The target was a DUF4376 domain-containing protein from Pseudomonas.

Target sequence: MFADEAQTKIVAVFSCPQEEGIYANLGVVEPQDQRYLTYMSESSADPQLSPSQIIAAERYRREGIGIVVGSMAIETSRDSQALIASTGLSAILDPGYRCNFKTLNGFVEIGAEQILAIAKAVRSHVQACFDRELDLLRALEARTYKDEMLAEGWPLSPPITAHQ

Starting binder: SVADLEFLLDHFQWMLADLQAGNATYGAEEDRRMIVKLQGNIAIAKKVLAIVRREDADRRSGRQ

Here is the predicted structure of the unmutated complex.
Amino acid sequence: MFADEAQTKIVAVFSCPQEEGIYANLGVVEPQDQRYLTYMSESSADPQLSPSQIIAAERYRREGIGIVVGSMAIETSRDSQALIASTGLSAILDPGYRCNFKTLNGFVEIGAEQILAIAKAVRSHVQACFDRELDLLRALEARTYKDEMLAEGWPLSPPITAHQ
Amino acid sequence: SVADLEFLLDHFQWMLADLQAGNATYGAEEDRRMIVKLQGNIAIAKKVLAIVRREDADRRSGRQ
């Protein structure tokens, strides 16, 4: 049984176009080193996440819940943020740039203006997540933090522009 | 536009600073690759921004 594959979540990352090295450290199985086993046994069995670490983890989760731009459901994971931002830069460098952009609803062909709108919306979402984290950290310092606050105040998703 | 470039550059710089501060969220090797990618995008964005700002300055002084 090899349940640790999920813990070593190895993701191939394509940073710059000429990364050449197909030499990925993907799939490297950690040796059954006694130092590694000792390290794990000396760690506390219960994770003692501080309140600030819990808040940061929730901000990271909320950061990646996706947003809606127009009718497009956009992924907002950190990988998607980097891709969207670099695609936005490409759109600025080439105003005629078009691509088939993968949304959660399927592929949509979009041009430079739509790409930039998506990038701006993603940036705004991420900023709102960090603003909420700061608010919660300030509540920790002021000793007014309550556990239910962790589930509140995050940007859930931009309202669909449908009028009620 | 200049505002669009500034937004994108700020986004890249924010992500880079977060990674370099040791707030790694991708794993050590993946963070390294992301840093290189971000540094490259920042360099390109700065060059494009300089060109656009120069065109703005020319517009203000020469109007064409």

All structures and binding effects here were computed, so read them as predictions rather than measurements.

## Mutant 1

His11, in the binder's first helix, was mutated to Asp. The starting binder had no reliable placement from which to read contacts. The mutant was superior by the score and became the running best. Asp11 only grazed target Ala85 and Arg123, too little to explain the gain.

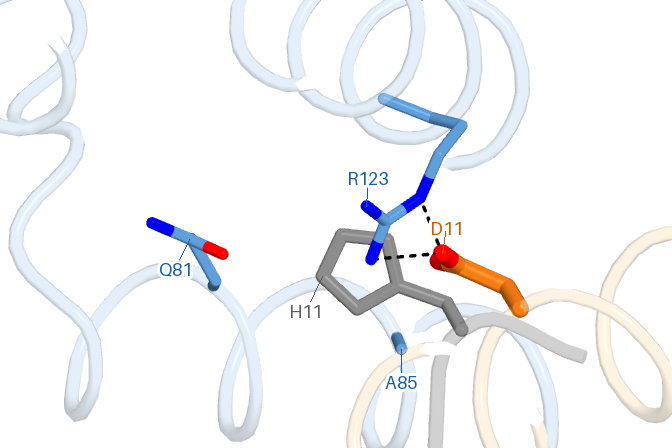
His11 to Asp beside target Gln81, Ala85 and Arg123, with the old side chain gray, the new one orange and target residues blue. Only one of the repeated predictions is pictured each time, with dashes for its possible hydrogen bonds; the description keeps to bonds found in a majority of the models.

## Mutant 2

Asp11 to Trp was paired with Trp14 to Phe. Asp11 had made little contact, while Trp14 had rested on target Val126 and Phe130 and hydrogen-bonded to Gln127. The pair was predicted to stabilize the complex and was kept.

Trp11 nestled among target Gln81, Ile84, Ala85, Ala119, Val122 and Arg123, and Phe14 covered Arg123, Val126 and Phe130. The binder shifted, losing loop contacts with target Arg78. Burying a large ring in a mostly nonpolar site probably outweighed that loss, though the mutations' shares were not separated.

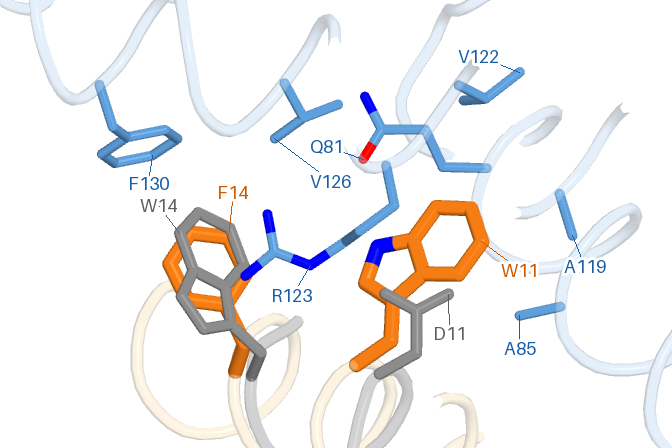
Asp11 to Trp and Trp14 to Phe, with target Gln81, Val122, Arg123 and Phe130.

## Mutant 3

Ala24 to Ile changed a loop residue that had brushed target Arg78, and Met34 to Tyr changed a second-helix residue lying against target Asp79 and Ala82. The score was about level, so neither was kept. In a shifted pose, Ile24 met target Tyr60 and Arg78, and Tyr34 hydrogen-bonded to Asp79. Binder Phe14 left target Arg123, so gains and losses may have canceled.

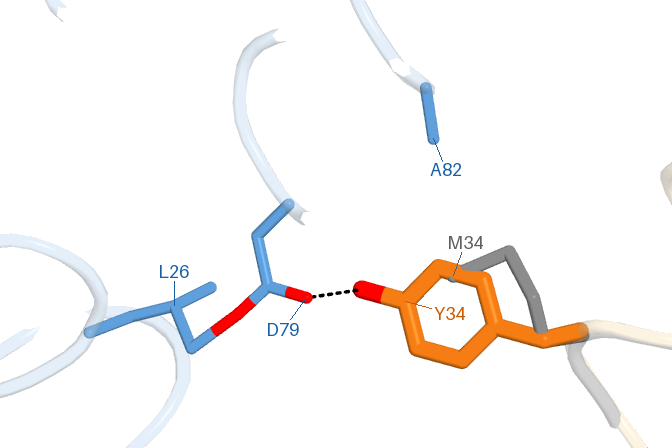
Met34 to Tyr near target Asp79 and Ala82, with the old binder overlaid on the new pose.

## Mutant 4

Leu5 to Ala shortened a first-helix side chain that had leaned on target Ile92, and Ala24 to Gly trimmed the loop beside target Arg78. This mutant was far superior by the score and became the running best.

Ala5 scarcely reached Ile92, and Gly24 had no consistent contact. However, the binder repositioned, bringing its Val48 onto target Leu89 and its Ile51 onto target Leu93. Less bulk or a freer loop may have let the second helix settle on these leucines.

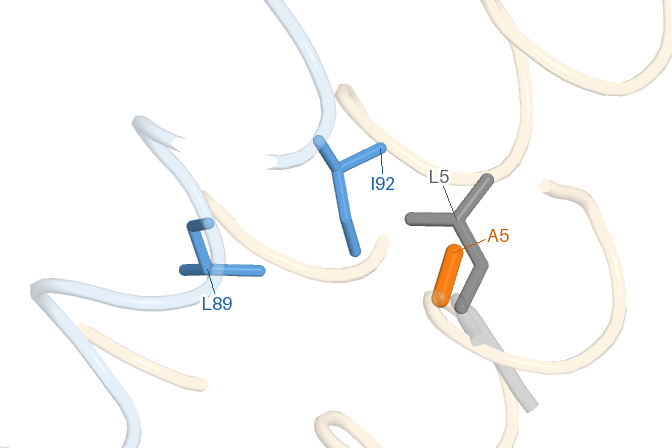
Leu5 to Ala beside target Leu89 and Ile92.

## Mutant 5

Phe7 to Tyr added a hydroxyl to a first-helix ring lying across target Ala119, Lys120 and Arg123. It was predicted to destabilize the complex and was dropped. Tyr7 lost Ala119, and binder Phe14 lost target Val126, despite new loop contacts with target Tyr60. The hydroxyl probably kept the ring from seating against the nonpolar alanine.

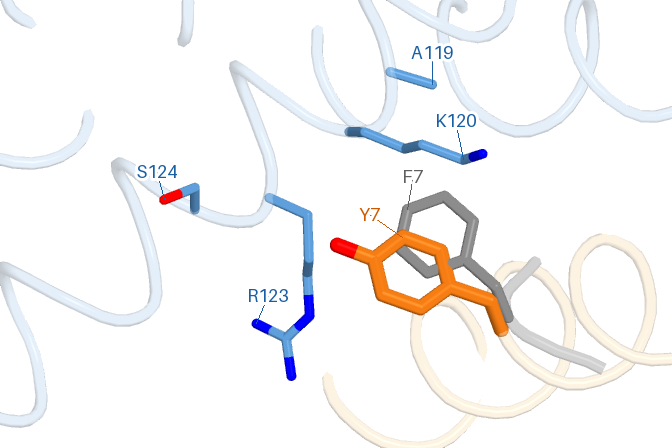
Phe7 to Tyr beside target Ala119, Lys120 and Arg123.

## Mutant 6

Ile44 to Thr and Ala45 to Gly altered two second-helix residues resting on target Leu89. Predicted stability was essentially unchanged, and the running best stood. Thr44 still met Leu89, while Gly45 hardly did. Threonine's methyl group may have preserved enough of the nonpolar contact.

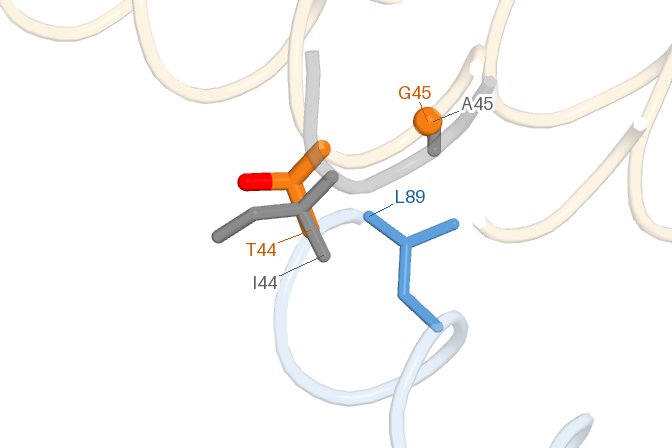
Ile44 to Thr and Ala45 to Gly beside target Leu89.

## Mutant 7

Gly22 to Arg in the loop came with Glu30 to Pro in the second helix. Neither old residue had held a steady contact with the target. The mutant scored about the same and was set aside. The new residues also stayed clear, which probably explained the indifference.

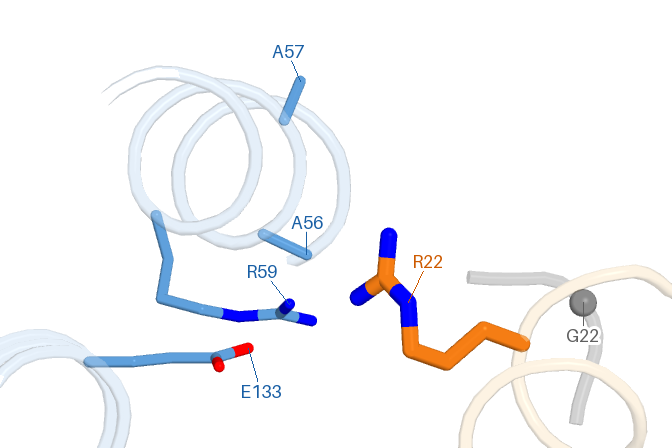
Gly22 to Arg with target Ala56, Ala57, Arg59 and Glu133, the old binder overlaid on the new pose.

## Mutant 8

This mutant combined Leu19 to Thr in the first helix, Tyr26 to Gly in the loop and Lys47 to Ala in the second helix. Only Tyr26 had had a steady partner, target Arg78. Together they were predicted to stabilize the complex, and all were carried forward.

Thr19 skimmed target Arg78, Gly26 skimmed Tyr60, and Ala47 stayed clear. The backbones of binder Asn23 and Gly24 now hydrogen-bonded to target Arg59. A more flexible loop might have allowed this, but no single mutation could be credited.

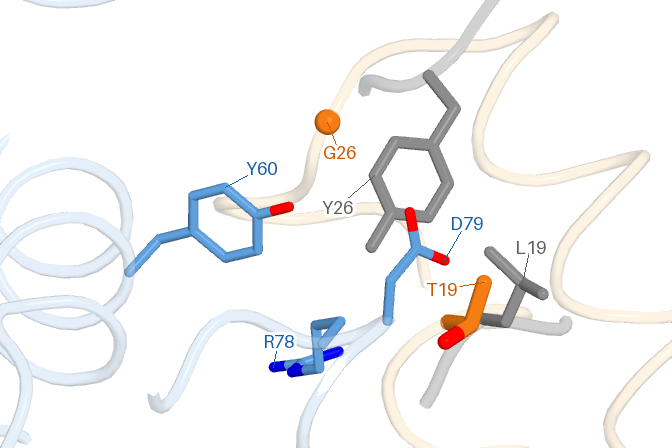
Tyr26 to Gly and Leu19 to Thr near target Tyr60, Arg78 and Asp79.

## Mutant 9

Leu8 to Phe and Phe14 to Tyr both changed the first helix. Leu8 had sat among target Ala85, Gly88, Leu89 and Ile92, and Phe14 on Arg123, Val126 and Phe130. Far inferior by the score, the pair was discarded.

Phe8 additionally reached target Leu116 and Ala119, but Tyr14 lost Arg123. The loop's bonds to target Arg59 disappeared, and binder Asp18 approached the like-charged target Glu63. The added bulk may have unseated the helix.

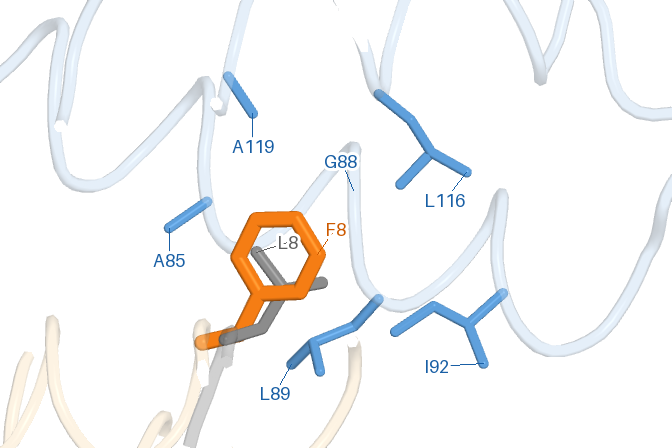
Leu8 to Phe among target Ala85, Leu89, Ile92 and Leu116.

## Mutant 10

Phe7 to Met, Phe12 to Trp and Phe14 to Leu replaced three first-helix rings. Phe7 and Phe14 had lined the target stretch from Ala119 to Phe130, while Phe12 had covered Ala85, Ser86 and Leu89. The set was predicted to destabilize the complex greatly and was dropped.

Trp12 kept the same partners, but Met7 lost target Ala119 and Leu14 held only Phe130. The loop's bonds to target Arg59 also went, as did binder Arg33's salt bridge to target Asp79. Losing the broad rings at 7 and 14 plausibly contributed.

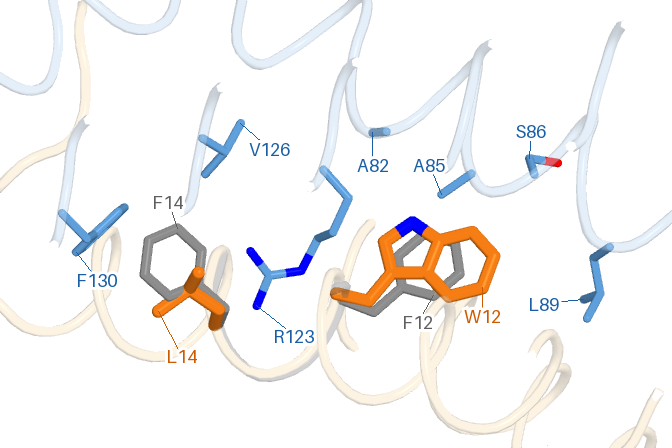
Phe12 to Trp and Phe14 to Leu near target Ala85, Leu89, Val126 and Phe130, the old binder overlaid on the new pose.

## Mutant 11

Leu8 to Phe was next paired with Phe14 to Met, again replacing the leucine beside target Gly88 and the ring over Arg123, Val126 and Phe130. The result was inferior by the score and was not kept. Phe8 again extended to target Leu116 and Ala119, Met14 retained only Phe130, and the loop released target Arg59. Extra reach at 8 apparently could not offset those losses.

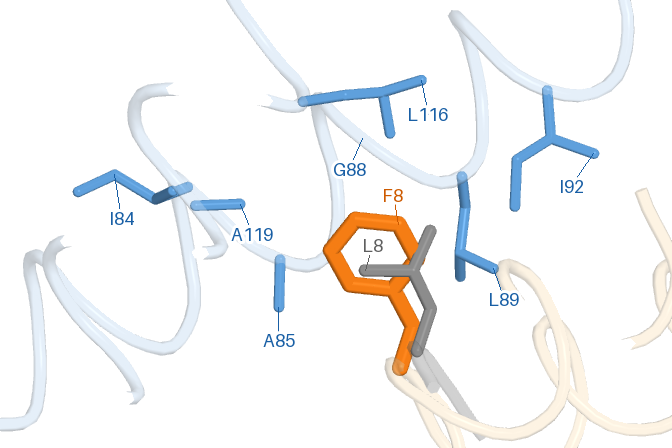
Leu8 to Phe among target Ile84, Gly88, Leu116 and Ala119.

## Mutant 12

Trp11 to Tyr accompanied Phe14 to Tyr. Trp11 had filled the site around target Ile84 and Val122 and hydrogen-bonded to Gln81, with Phe14 nearby on Arg123, Val126 and Phe130. A large destabilization was predicted, so the running best stayed.

Tyr11 kept the hydrogen bond but packed only against target Arg123, whereas Tyr14 kept all its partners. That suggested lost burial at 11, although the hydroxyl at 14 or reduced bonding to target Arg59 could also have mattered.

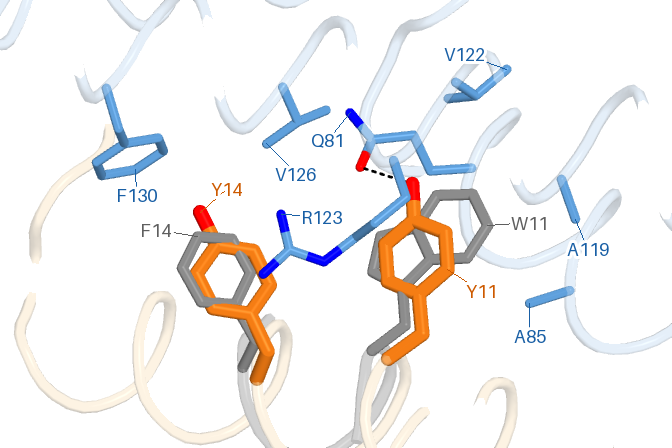
Trp11 to Tyr and Phe14 to Tyr, with target Gln81, Val122, Arg123 and Phe130.

## Mutant 13

Phe7 to Met was combined with Asp18 to Leu. Phe7 had spanned target Ala119, Lys120 and Arg123. Asp18, late in the first helix, had salt-bridged to target Arg59 and Arg78 and touched Phe130. The mutant was inferior by the score and was discarded.

Met7 lost Ala119, and Leu18 lay against Arg78 and Phe130 with no charge to offer. The loop also released Arg59. This arginine-rich corner probably preferred an acid, though Met7 may have shared the cost.

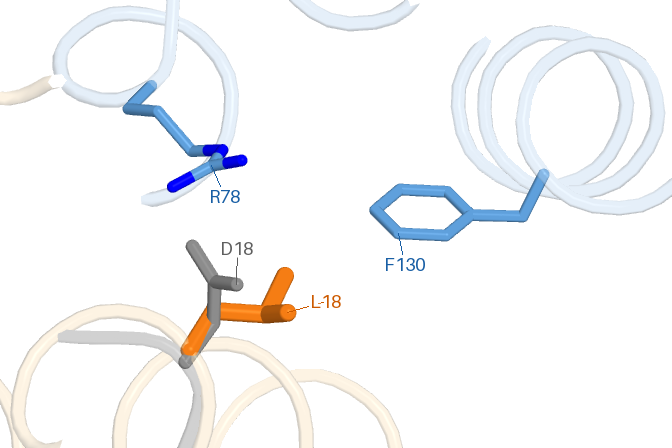
Asp18 to Leu beside target Arg78 and Phe130, the old binder overlaid on the new pose.

## Mutant 14

Asp4 to Leu replaced an early first-helix residue that had touched target Ile92 and salt-bridged to Lys120. The score hardly moved, and Asp4 was retained. Leu4 kept the Ile92 contact without the bridge, suggesting that this charge pair added little, as is common for those exposed to water.

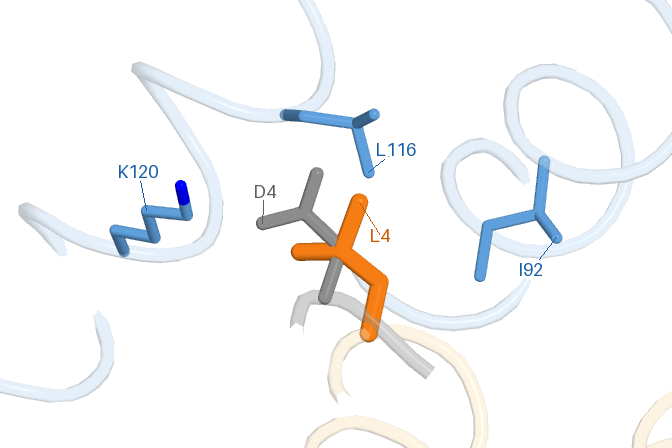
Asp4 to Leu near target Ile92, Leu116 and Lys120.

## Mutant 15

Ser1 to Arg changed the binder's tip, which had grazed target Ile92, and Leu8 to Tyr enlarged the residue against target Ala85, Gly88, Leu89 and Ile92. The predicted effect was neutral, and neither was adopted.

Arg1 remained marginal, while Tyr8 added target Leu116 and Ala119. A ring thus seemed tolerable at 8, hinting that position 14 was the costlier change in mutants 9 and 11.

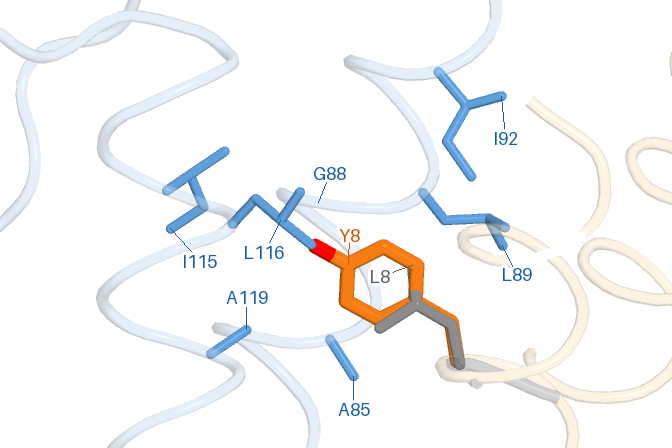
Leu8 to Tyr among target Gly88, Ile92, Leu116 and Ala119.

## Mutant 16

Trp11 to Asn was paired with Asn23 to Leu. Trp11 had stretched from target Gln81 to Arg123, and the loop backbone at Asn23 had bonded to target Arg59. Predicted to destabilize the complex, the pair was dropped. Asn11 touched only Arg123, Leu23 had no stable partner, and binder Gly24 also lost Arg59. Both the vacated site and the loosened loop probably counted.

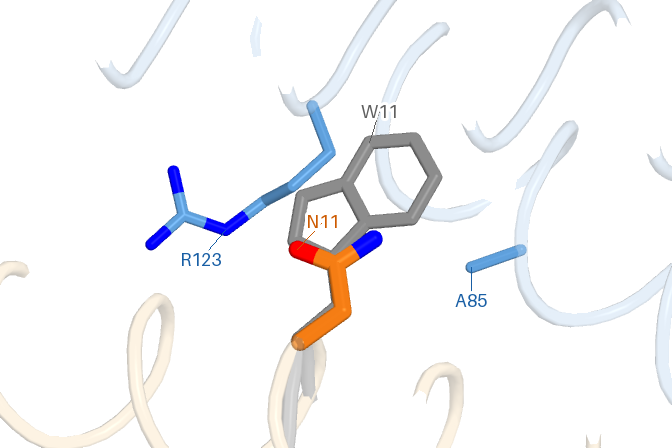
Trp11 to Asn beside target Ala85 and Arg123, the old binder overlaid on the new pose.

## Mutant 17

Phe7 to Leu, Trp11 to Glu and Met15 to His ran along the first helix. Both rings had met target Ala119 and Arg123, and Trp11 and Met15 had shared Gln81. This mutant was far inferior by the score and was not kept.

The pose changed, leaving Leu7 and Glu11 on target Arg123 alone and His15 on Arg78. Binder Leu8 and Phe14 lost contacts too. Smaller side chains and a charge at a largely nonpolar site likely disrupted the core.

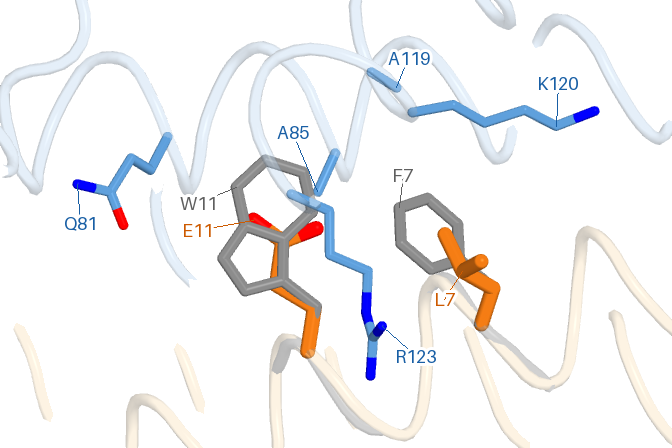
Trp11 to Glu and Phe7 to Leu near target Gln81, Ala119 and Arg123, the old binder overlaid on the new pose.

## Mutant 18

Thr25 to Tyr changed a loop residue lightly touching target Tyr60 and Arg78, and Val48 to Lys changed a second-helix residue seated on target Leu89, Ile92 and Leu93. The combination was inferior by the score and was set aside.

Tyr25 met target Ala57 and Tyr60. Lys48 kept valine's partners and hydrogen-bonded to the Leu89 and Ile92 backbones. However, binder Trp11 lost its bond to target Gln81, and binder Asp18 its bridge to target Arg59. Those losses, or the cost of partly burying lysine, may have outweighed the additions.

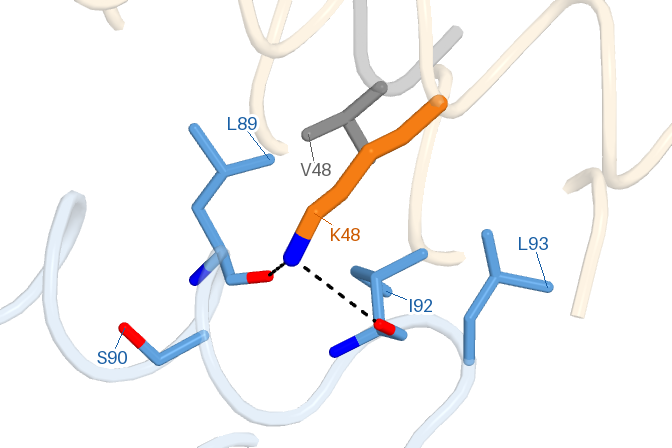
Val48 to Lys beside target Leu89, Ile92 and Leu93.

## The overall picture

The best design was mutant 8: SVADAEFLLDWFQFMLADTQAGNGTGGAEEDRRMIVKLQGNIAIAKAVLAIVRREDADRRSGRQ

It was far superior to the start by the score and had a confidently modeled interface. Its net mutations were Leu5 to Ala, His11 to Trp, Trp14 to Phe, Leu19 to Thr, Ala24 to Gly, Tyr26 to Gly and Lys47 to Ala.

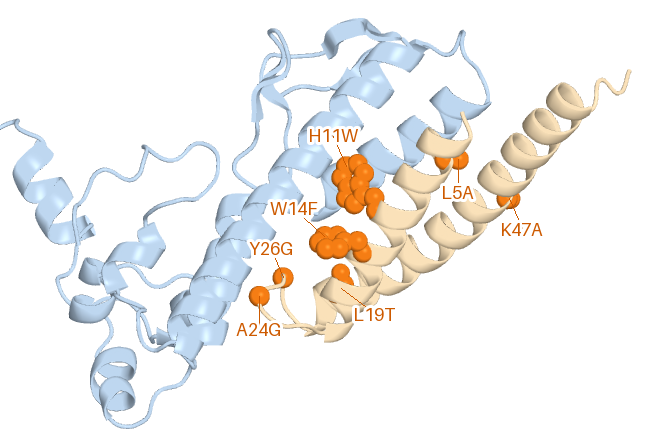
The final complex, with the target pale blue, the binder pale orange and side chains differing from the start as orange spheres.

The predictions favored an aromatic face on the binder's first helix: Trp11 in the site around target Ile84 and Val122, Phe7 against target Ala119, and Phe14 over target Val126 and Phe130. Nonpolar binder residues Leu8, Phe12, Val48 and Ile51 covered the patch around target Leu89, Ile92 and Leu93, with some latitude at binder positions 4, 8, 44 and 45. At the polar end, the favored arrangement placed an acid at binder position 18 between target Arg59 and Arg78, a glycine-rich loop beside Arg59, and binder Arg33 and Lys37 opposite target Asp79.

The predictions argued against tyrosine at binder position 7. With less certainty, because these mutations came in combinations, they also argued against shrinking Trp11, replacing Phe7 or Phe14 with nonaromatic side chains, putting tyrosine at 14, removing the charge at 18 or adding one at 48.